Minibinder design against a TrbG/VirB9 family P-type conjugative transfer protein

Target sequence: MPGAGVPAEQLSFAYSVSGSAGWRPTRVYSDGQKTYIQFPRSISGQDAPVLFVVSGGQNRIVNYRMKSNMMVVDYNIDRAVLVSGVGWKQQKVTISKGGR

Starting minibinder, 94 residues: VEYRADDDDDGGVTFAYQTDRQPAPLRVPIISLGEFIVIVIQAFSPDPLDDPDEIRQIADAGKEALRRYLAERGIDPAVLAGRRWLLQVAYRED

Computed backbone of the complex, before any changes:
Amino acid sequence: MPGAGVPAEQLSFAYSVSGSAGWRPTRVYSDGQKTYIQFPRSISGQDAPVLFVVSGGQNRIVNYRMKSNMMVVDYNIDRAVLVSGVGWKQQKVTISKGGR
Amino acid sequence: VEYRADDDDDGGVTFAYQTDRQPAPLRVPIISLGEFIVIVIQAFSPDPLDDPDEIRQIADAGKEALRRYLAERGIDPAVLAGRRWLLQVAYRED
Repeated sequence: MPGAGVPAEQLSFAYSVSGSAGWRPTRVYSDGQKTYIQFPRSISGQDAPVLFVVSGGQNRIVNYRMKSNMMVVDYNIDRAVLVSGVGWKQQKVTISKGGR
Repeated sequence: VEYRADDDDDGGVTFAYQTDRQPAPLRVPIISLGEFIVIVIQAFSPDPLDDPDEIRQIADAGKEALRRYLAERGIDPAVLAGRRWLLQVAYRED
């Protein structure tokens, strides 16, 4: 399981997800170094979405790994946008870290 | 290079890049995102795509495929002016 080497109390689940895409993430959490984004299993039948990360007032594209329906990003995400499709058929989902 | 037409519900322009690493061509979607044009390289493990020269070759092929796509449609290449090209690698463990 992603994050298996990290005790559960060290994981942060304080993320909000907005957007209406059918592939909308069901769970997002971080171990402070990596971010894990769980998708519905249907994500494996489509091309990989773009991950657009906002950090420190800067926009970044970072690489990621897909393990089945889990996206693993070697970055502690504060805010991100996931994009699939082009033009008016483009679907966007926003992920934001919320405070606890 | 494979294109998906604008009337395809999957959207985007996708091209195929033939590589010695895999028997099937890599799918390389090209996505417009505001000021950015993003080339997405979908690599399959366990043989990660971490050679900068190969990544650059795939990205250059994608740029050329997009330019050819626009030219075939009679679309003015100025639509690409001022856009920032970004590359993202998605490693899949299917």

The site is a strand edge of the target (Tyr64 to Met66), a neighbouring hydrophobic patch (Val50, Phe52, Ile61, Val83) and loops carrying Asp47 and Gln90. The binder's last strand pairs with that edge through Val89 and Tyr91, while Ile31, Leu33, Phe36, Val38, Leu86 and Gln88 cover the patch.

All structures and effects on binding here come from computational prediction, not from measurement. Each candidate is built on and compared with the baseline, the best design up to that point. Below, residues belong to the binder unless marked as the target's.

1. Ala90Val gives a predicted gain and enters the baseline. On the pairing strand, alanine touches only target Tyr64, whereas valine also reaches target Ala48. The branched side chain probably fills spare room, and valine is well suited to a strand.

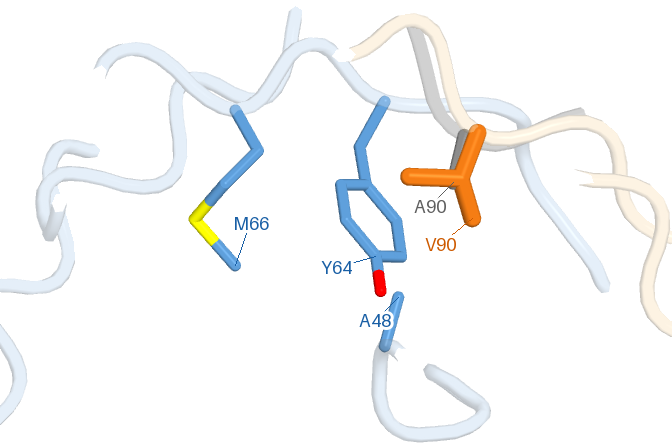
Ala90Val beside target Ala48, Tyr64 and Met66, with the old side chain gray, the new one orange and target residues blue. In every panel, a dashed line is a polar contact in that particular model; some don't hold up in repeat predictions, and the text doesn't count them.

2. With Leu86Gly, Gln88Ala and Glu93Tyr, the modelled interface deteriorates sharply. No reliable binding position emerges. In the baseline, Leu86 rests on target Ile61, and Gln88 lies against the patch while hydrogen bonding to the backbone of target Leu51 and Val62. Stripping both side chains plausibly hurts, though the replacement at 93 may contribute.

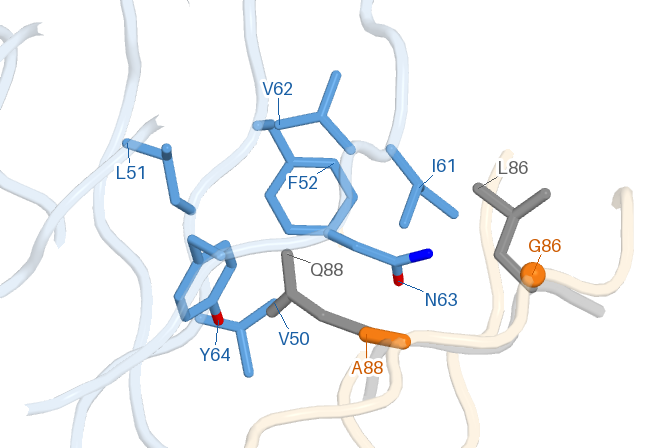
Gln88Ala and Leu86Gly near target Val50, Leu51, Ile61 and Val62.

3. Ala5Phe plus Glu93Arg is expected to reduce affinity greatly. The complex cannot be modelled with confidence. Ala5 has no stable target contact, while Glu93 bonds to target Met66 through its backbone. Arginine might be repelled by nearby target Lys67, but its effect cannot be separated from that of Phe5.

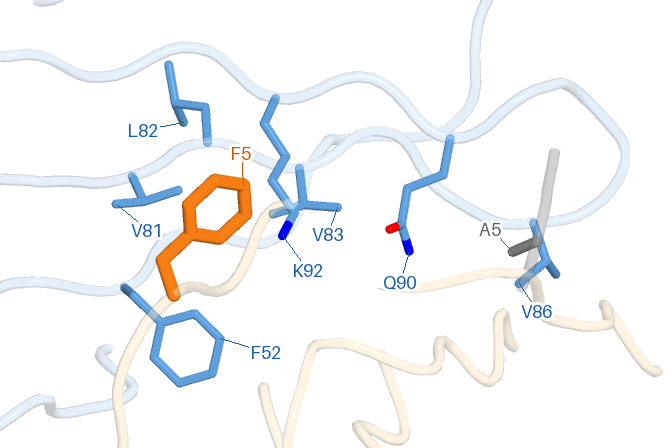
Ala5Phe with target Phe52, Val83 and Val86.

4. Gln88Met and Tyr91Ile bring a large predicted loss. Placement of the binder becomes uncertain. Methionine has roughly glutamine's reach but lacks the amide that bonds to the target backbone, and isoleucine removes the ring lying against target Arg65. Either could be responsible.

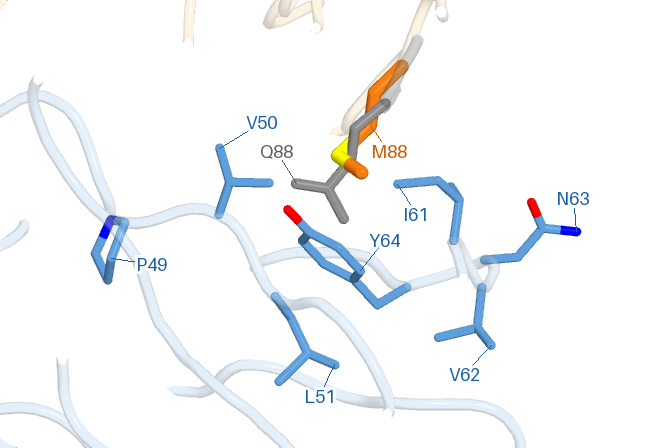
Gln88Met among target Val50, Leu51, Val62 and Tyr64.

5. With Gly12Glu and Val89Ile, the modelled interface improves, and both are carried forward. Ile89 keeps valine's contacts with target Asn63 and Tyr64, and loop residue Glu12 finds no steady partner. The binder shifts, however: Ile31 reaches target Phe52, and Ile30 and Ser32 gain backbone hydrogen bonds to target Gln90 and Lys92 respectively, while Phe36 leaves the patch. This seating may explain the gain, but neither replacement can be credited alone.

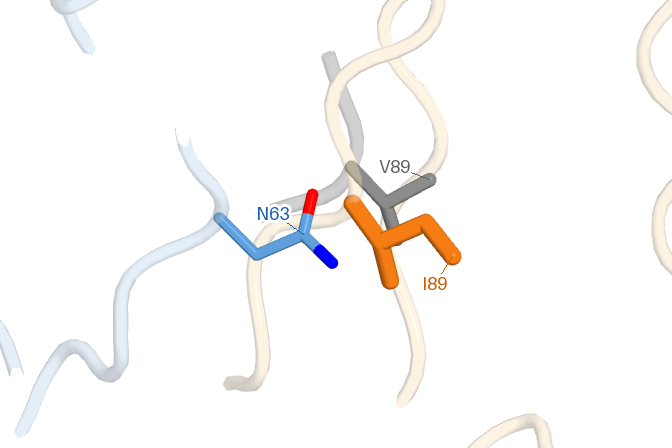
Val89Ile next to target Asn63.

6. Asp9Glu is expected to reduce affinity and is not kept. The longer loop side chain grazes target Gly87, where aspartate had no lasting contact. The binder moves, returning Phe36 to the patch but pulling Ile31 off target Val50 and Phe52 and breaking Ile30's bond to target Gln90. Why so mild a replacement does this is unclear.

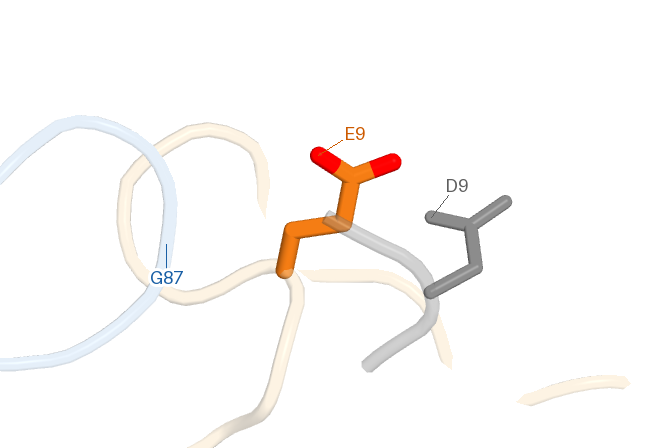
Asp9Glu near target Gly87.

7. Glu12Met with Val38Pro produces a predicted loss. Neither residue at 12 holds a target contact. Proline gives up valine's packing on target Phe52, and Ser32's bond to target Lys92 disappears. Lacking a backbone NH, proline probably disturbs its own strand too, making it the likelier cause.

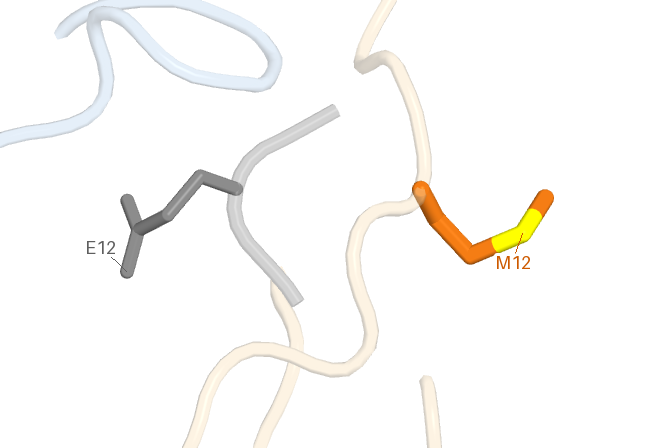
Glu12Met, with no target residue close enough to show.

8. After Ile30Glu, Phe44Ala and Leu86Ile, the modelled interface deteriorates severely. The prediction offers no dependable arrangement. Alanine removes the ring that meets target Ala48, isoleucine reshapes the side chain facing target Ile61, and glutamate may weaken the strand that bonds to target Gln90. Their individual shares are unknown.

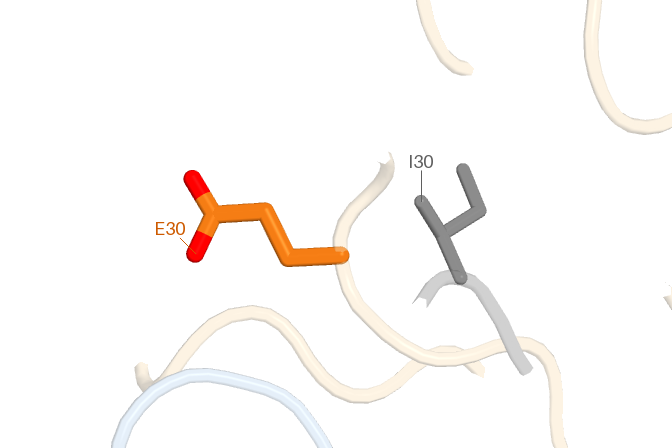
Ile30Glu, with no target residue within drawing range.

9. Ile31Thr and Leu86Val are expected to reduce affinity substantially. Val86 still touches target Ile61. Ile31 spans target Val50, Phe52 and Val83, but threonine keeps only Val50, adding a hydrogen bond to the backbone of target Gly85. The binder shifts and loses the backbone bonds from Ile30 and Ser32. A small polar residue seems a poor cover for this patch, although it is not tested alone.

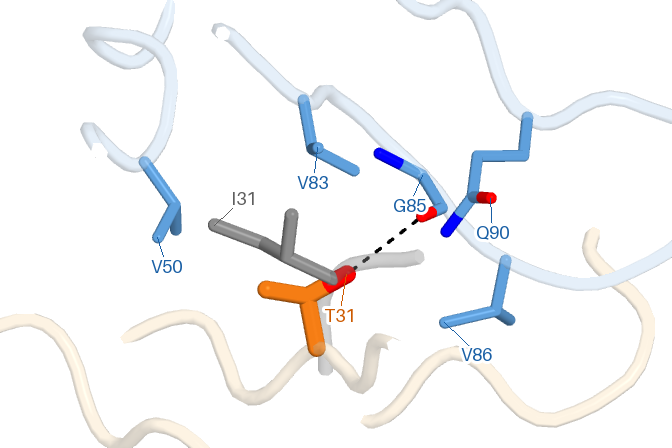
Ile31Thr near target Val50, Val83 and Gly85.

10. Tyr91Gln leads to a predicted loss. Like tyrosine, glutamine pairs with the backbone of target Tyr64 and Met66 and lies against target Arg65, so local contacts do not explain the result. Farther away, a shift takes Ile31 off target Phe52 and Val83 and costs Ile30 its hydrogen bond.

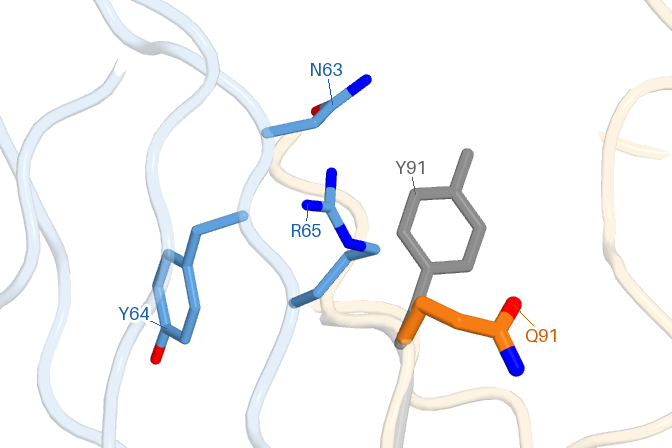
Tyr91Gln alongside target Asn63, Tyr64 and Arg65.

11. Pro29Asp with Leu86Ala leaves predicted affinity essentially unchanged, and the baseline stays. Aspartate loses proline's marginal contact with target Val50, while alanine still meets target Ile61. Ile31 slips off target Val50 and Phe52, but Phe36 moves onto target Phe52 and Ile61, perhaps compensating. Leucine at 86 thus appears dispensable here, and displacing Ile31 does not always carry a net cost.

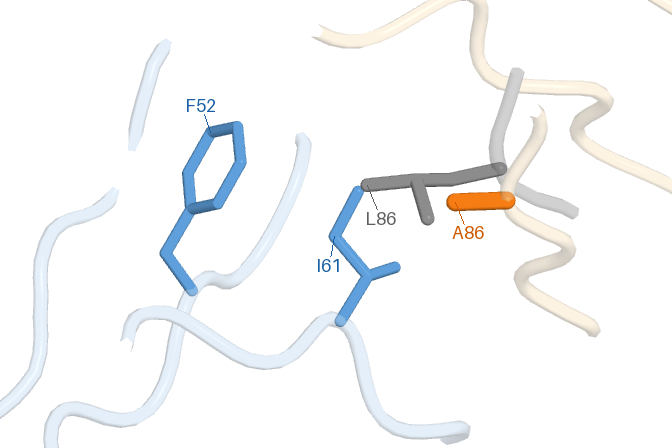
Leu86Ala facing target Phe52 and Ile61.

12. Glu12Leu and Glu93Gln make the modelled interface deteriorate markedly. Leu12 brushes target Val86, and Gln93 forms a backbone bond with target Met66, which Glu93 only skims in this baseline. Yet Ile31 and Ile30 lose the same contacts as in candidate 10. Removing a negative charge near target Lys67 may matter, but the contacts do not account for the size of the loss.

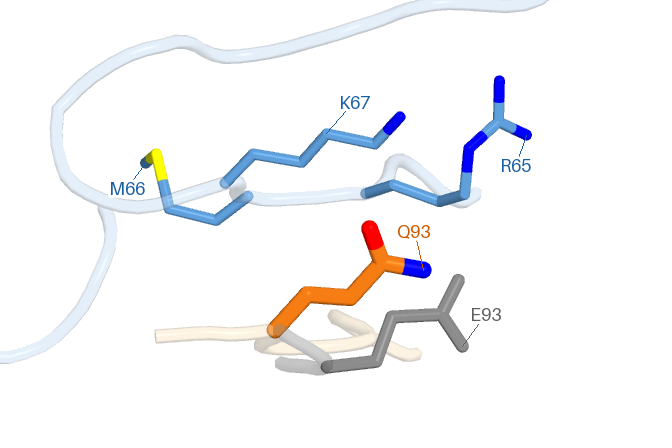
Glu93Gln beside target Arg65, Met66 and Lys67.

13. For Thr14Phe, Ile31Tyr and Tyr91Leu, the result is a large predicted loss. No trustworthy complex is obtained. Thr14 has no regular target contact, and Tyr91 sits on the pairing strand. A bulky, hydroxyl-bearing ring at 31 may not fit among target Val50, Phe52 and Val83, though all three replacements remain suspects.

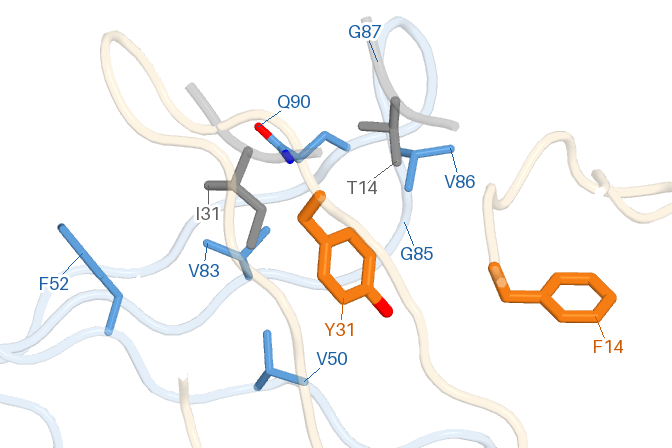
Ile31Tyr and Thr14Phe with target Val50, Phe52, Val83 and Val86.

14. Pro25Arg, Ser32Asp and Tyr91Gln are expected to enhance affinity, and all three join the baseline. Arg25 forms a salt bridge with target Asp47, where proline had no steady contact. Asp32 keeps the backbone bond to target Lys92, whose charge it may complement, and Gln91 preserves tyrosine's contacts. Arg92 gains hydrogen bonds to the backbone of target Ile43 and Gln46. Since Tyr91Gln alone is unfavorable, its companions probably outweigh or alter its effect.

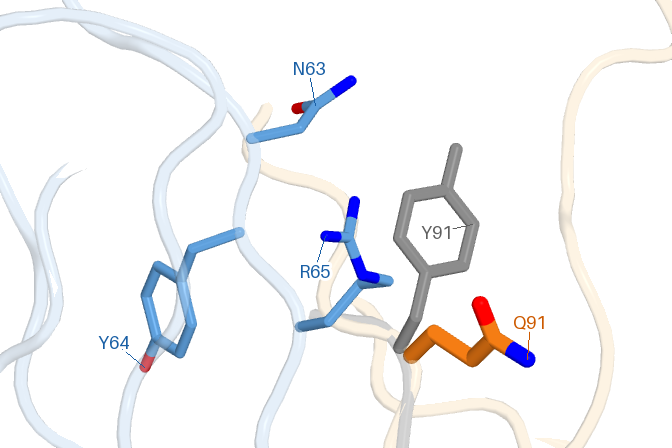
Tyr91Gln with target Asn63, Tyr64 and Arg65.

15. Val40Leu, Gln42Val and Val90Leu cause a steep predicted loss. The binder has no well-defined position. Valine cannot reproduce Gln42's hydrogen bonds to target Tyr64 and the backbone of target Ala48 and Pro49. The leucines may also crowd places where valine fits, against target Val50 and Ile61 at 40 and target Tyr64 at 90.

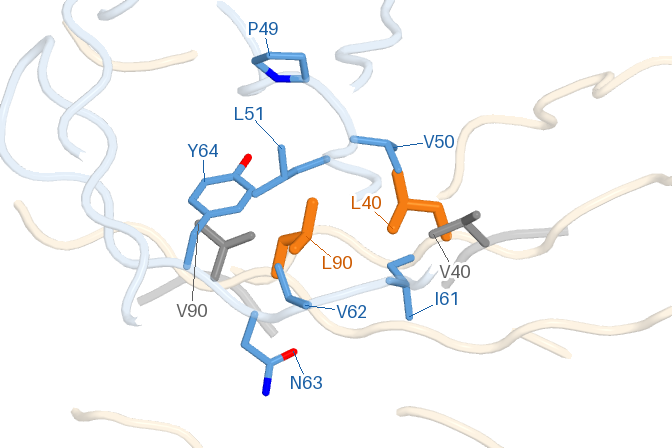
Val40Leu and Val90Leu near target Val50, Ile61 and Tyr64.

16. Gln88Tyr with Val90Met is expected to reduce affinity drastically. Again, the docking is unreliable. Both side chains grow beside target Tyr64, and the amide that bonds to target Leu51 and Val62 is gone. Crowding and lost hydrogen bonds are both plausible causes.

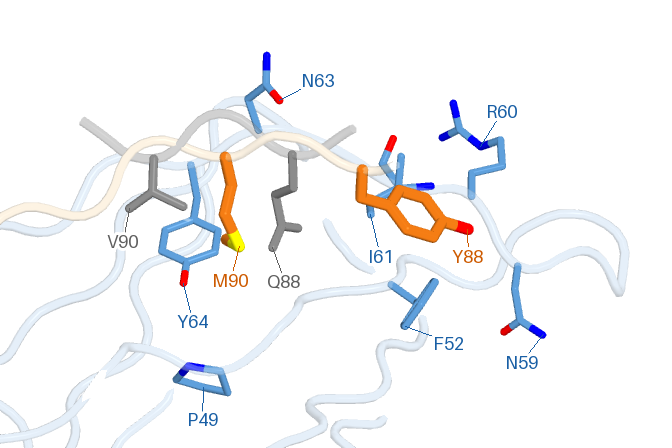
Gln88Tyr and Val90Met near target Ile61, Asn63 and Tyr64.

17. With Phe36Glu and Ala59Met, the modelled interface improves, and both are retained. Neither loop position 36 nor helix position 59 has a stable target contact before or after. Asp32 gains a backbone bond to target Gln90 and Glu93 one to target Met66, while Arg92 loses its contacts. The benefit appears indirect, and the contacts leave its cause open.

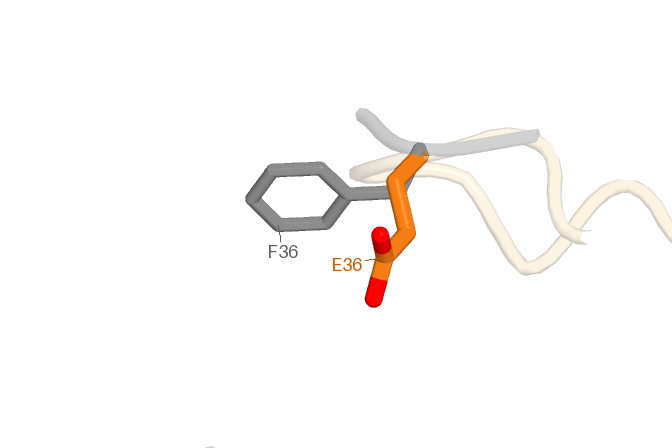
Phe36Glu, with no target residue near enough to draw.

Candidate 17 is the best design overall, with a confidently modelled interface and a large predicted gain over the start. It carries Gly12Glu, Pro25Arg, Ser32Asp, Phe36Glu, Ala59Met, Val89Ile, Ala90Val and Tyr91Gln.

Final sequence: VEYRADDDDDGEVTFAYQTDRQPARLRVPIIDLGEEIVIVIQAFSPDPLDDPDEIRQIMDAGKEALRRYLAERGIDPAVLAGRRWLLQIVQRED

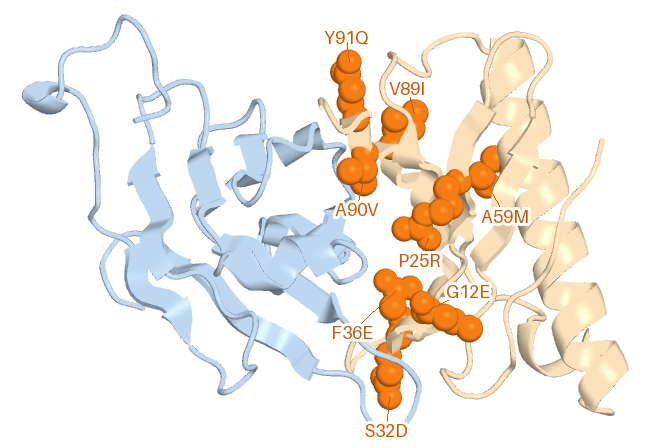
The final complex, with the target pale blue, the binder pale orange and side chains that differ from the start as orange spheres.

The predictions favor a binder that pairs its backbone with target Tyr64 and Met66 through positions 89, 91 and 93, and with target Gln90 and Lys92 through 30 and 32. Between these anchors, they favor medium-sized aliphatic side chains on the hydrophobic patch: Ile31, Leu33, Val38 and Val40, with leucine or possibly alanine at 86. Valine at 90, against target Tyr64, is the only gain traced to a single replacement.

Glutamines at 42 and 88 suit the target's exposed backbone, and charges complement the rim, with Arg27 at target Asp47 and Glu93 at target Lys67. Arg25's salt bridge does not persist in the final model, and Glu12 ends up near the like charge of target Asp47, so neither is a firm requirement.

The predictions argue against replacing Gln88 or Glu93, putting threonine or tyrosine at 31 or proline at 38, and enlarging 90 beyond valine. Each of these warnings rests on combined replacements, so the blame on any one position is tentative.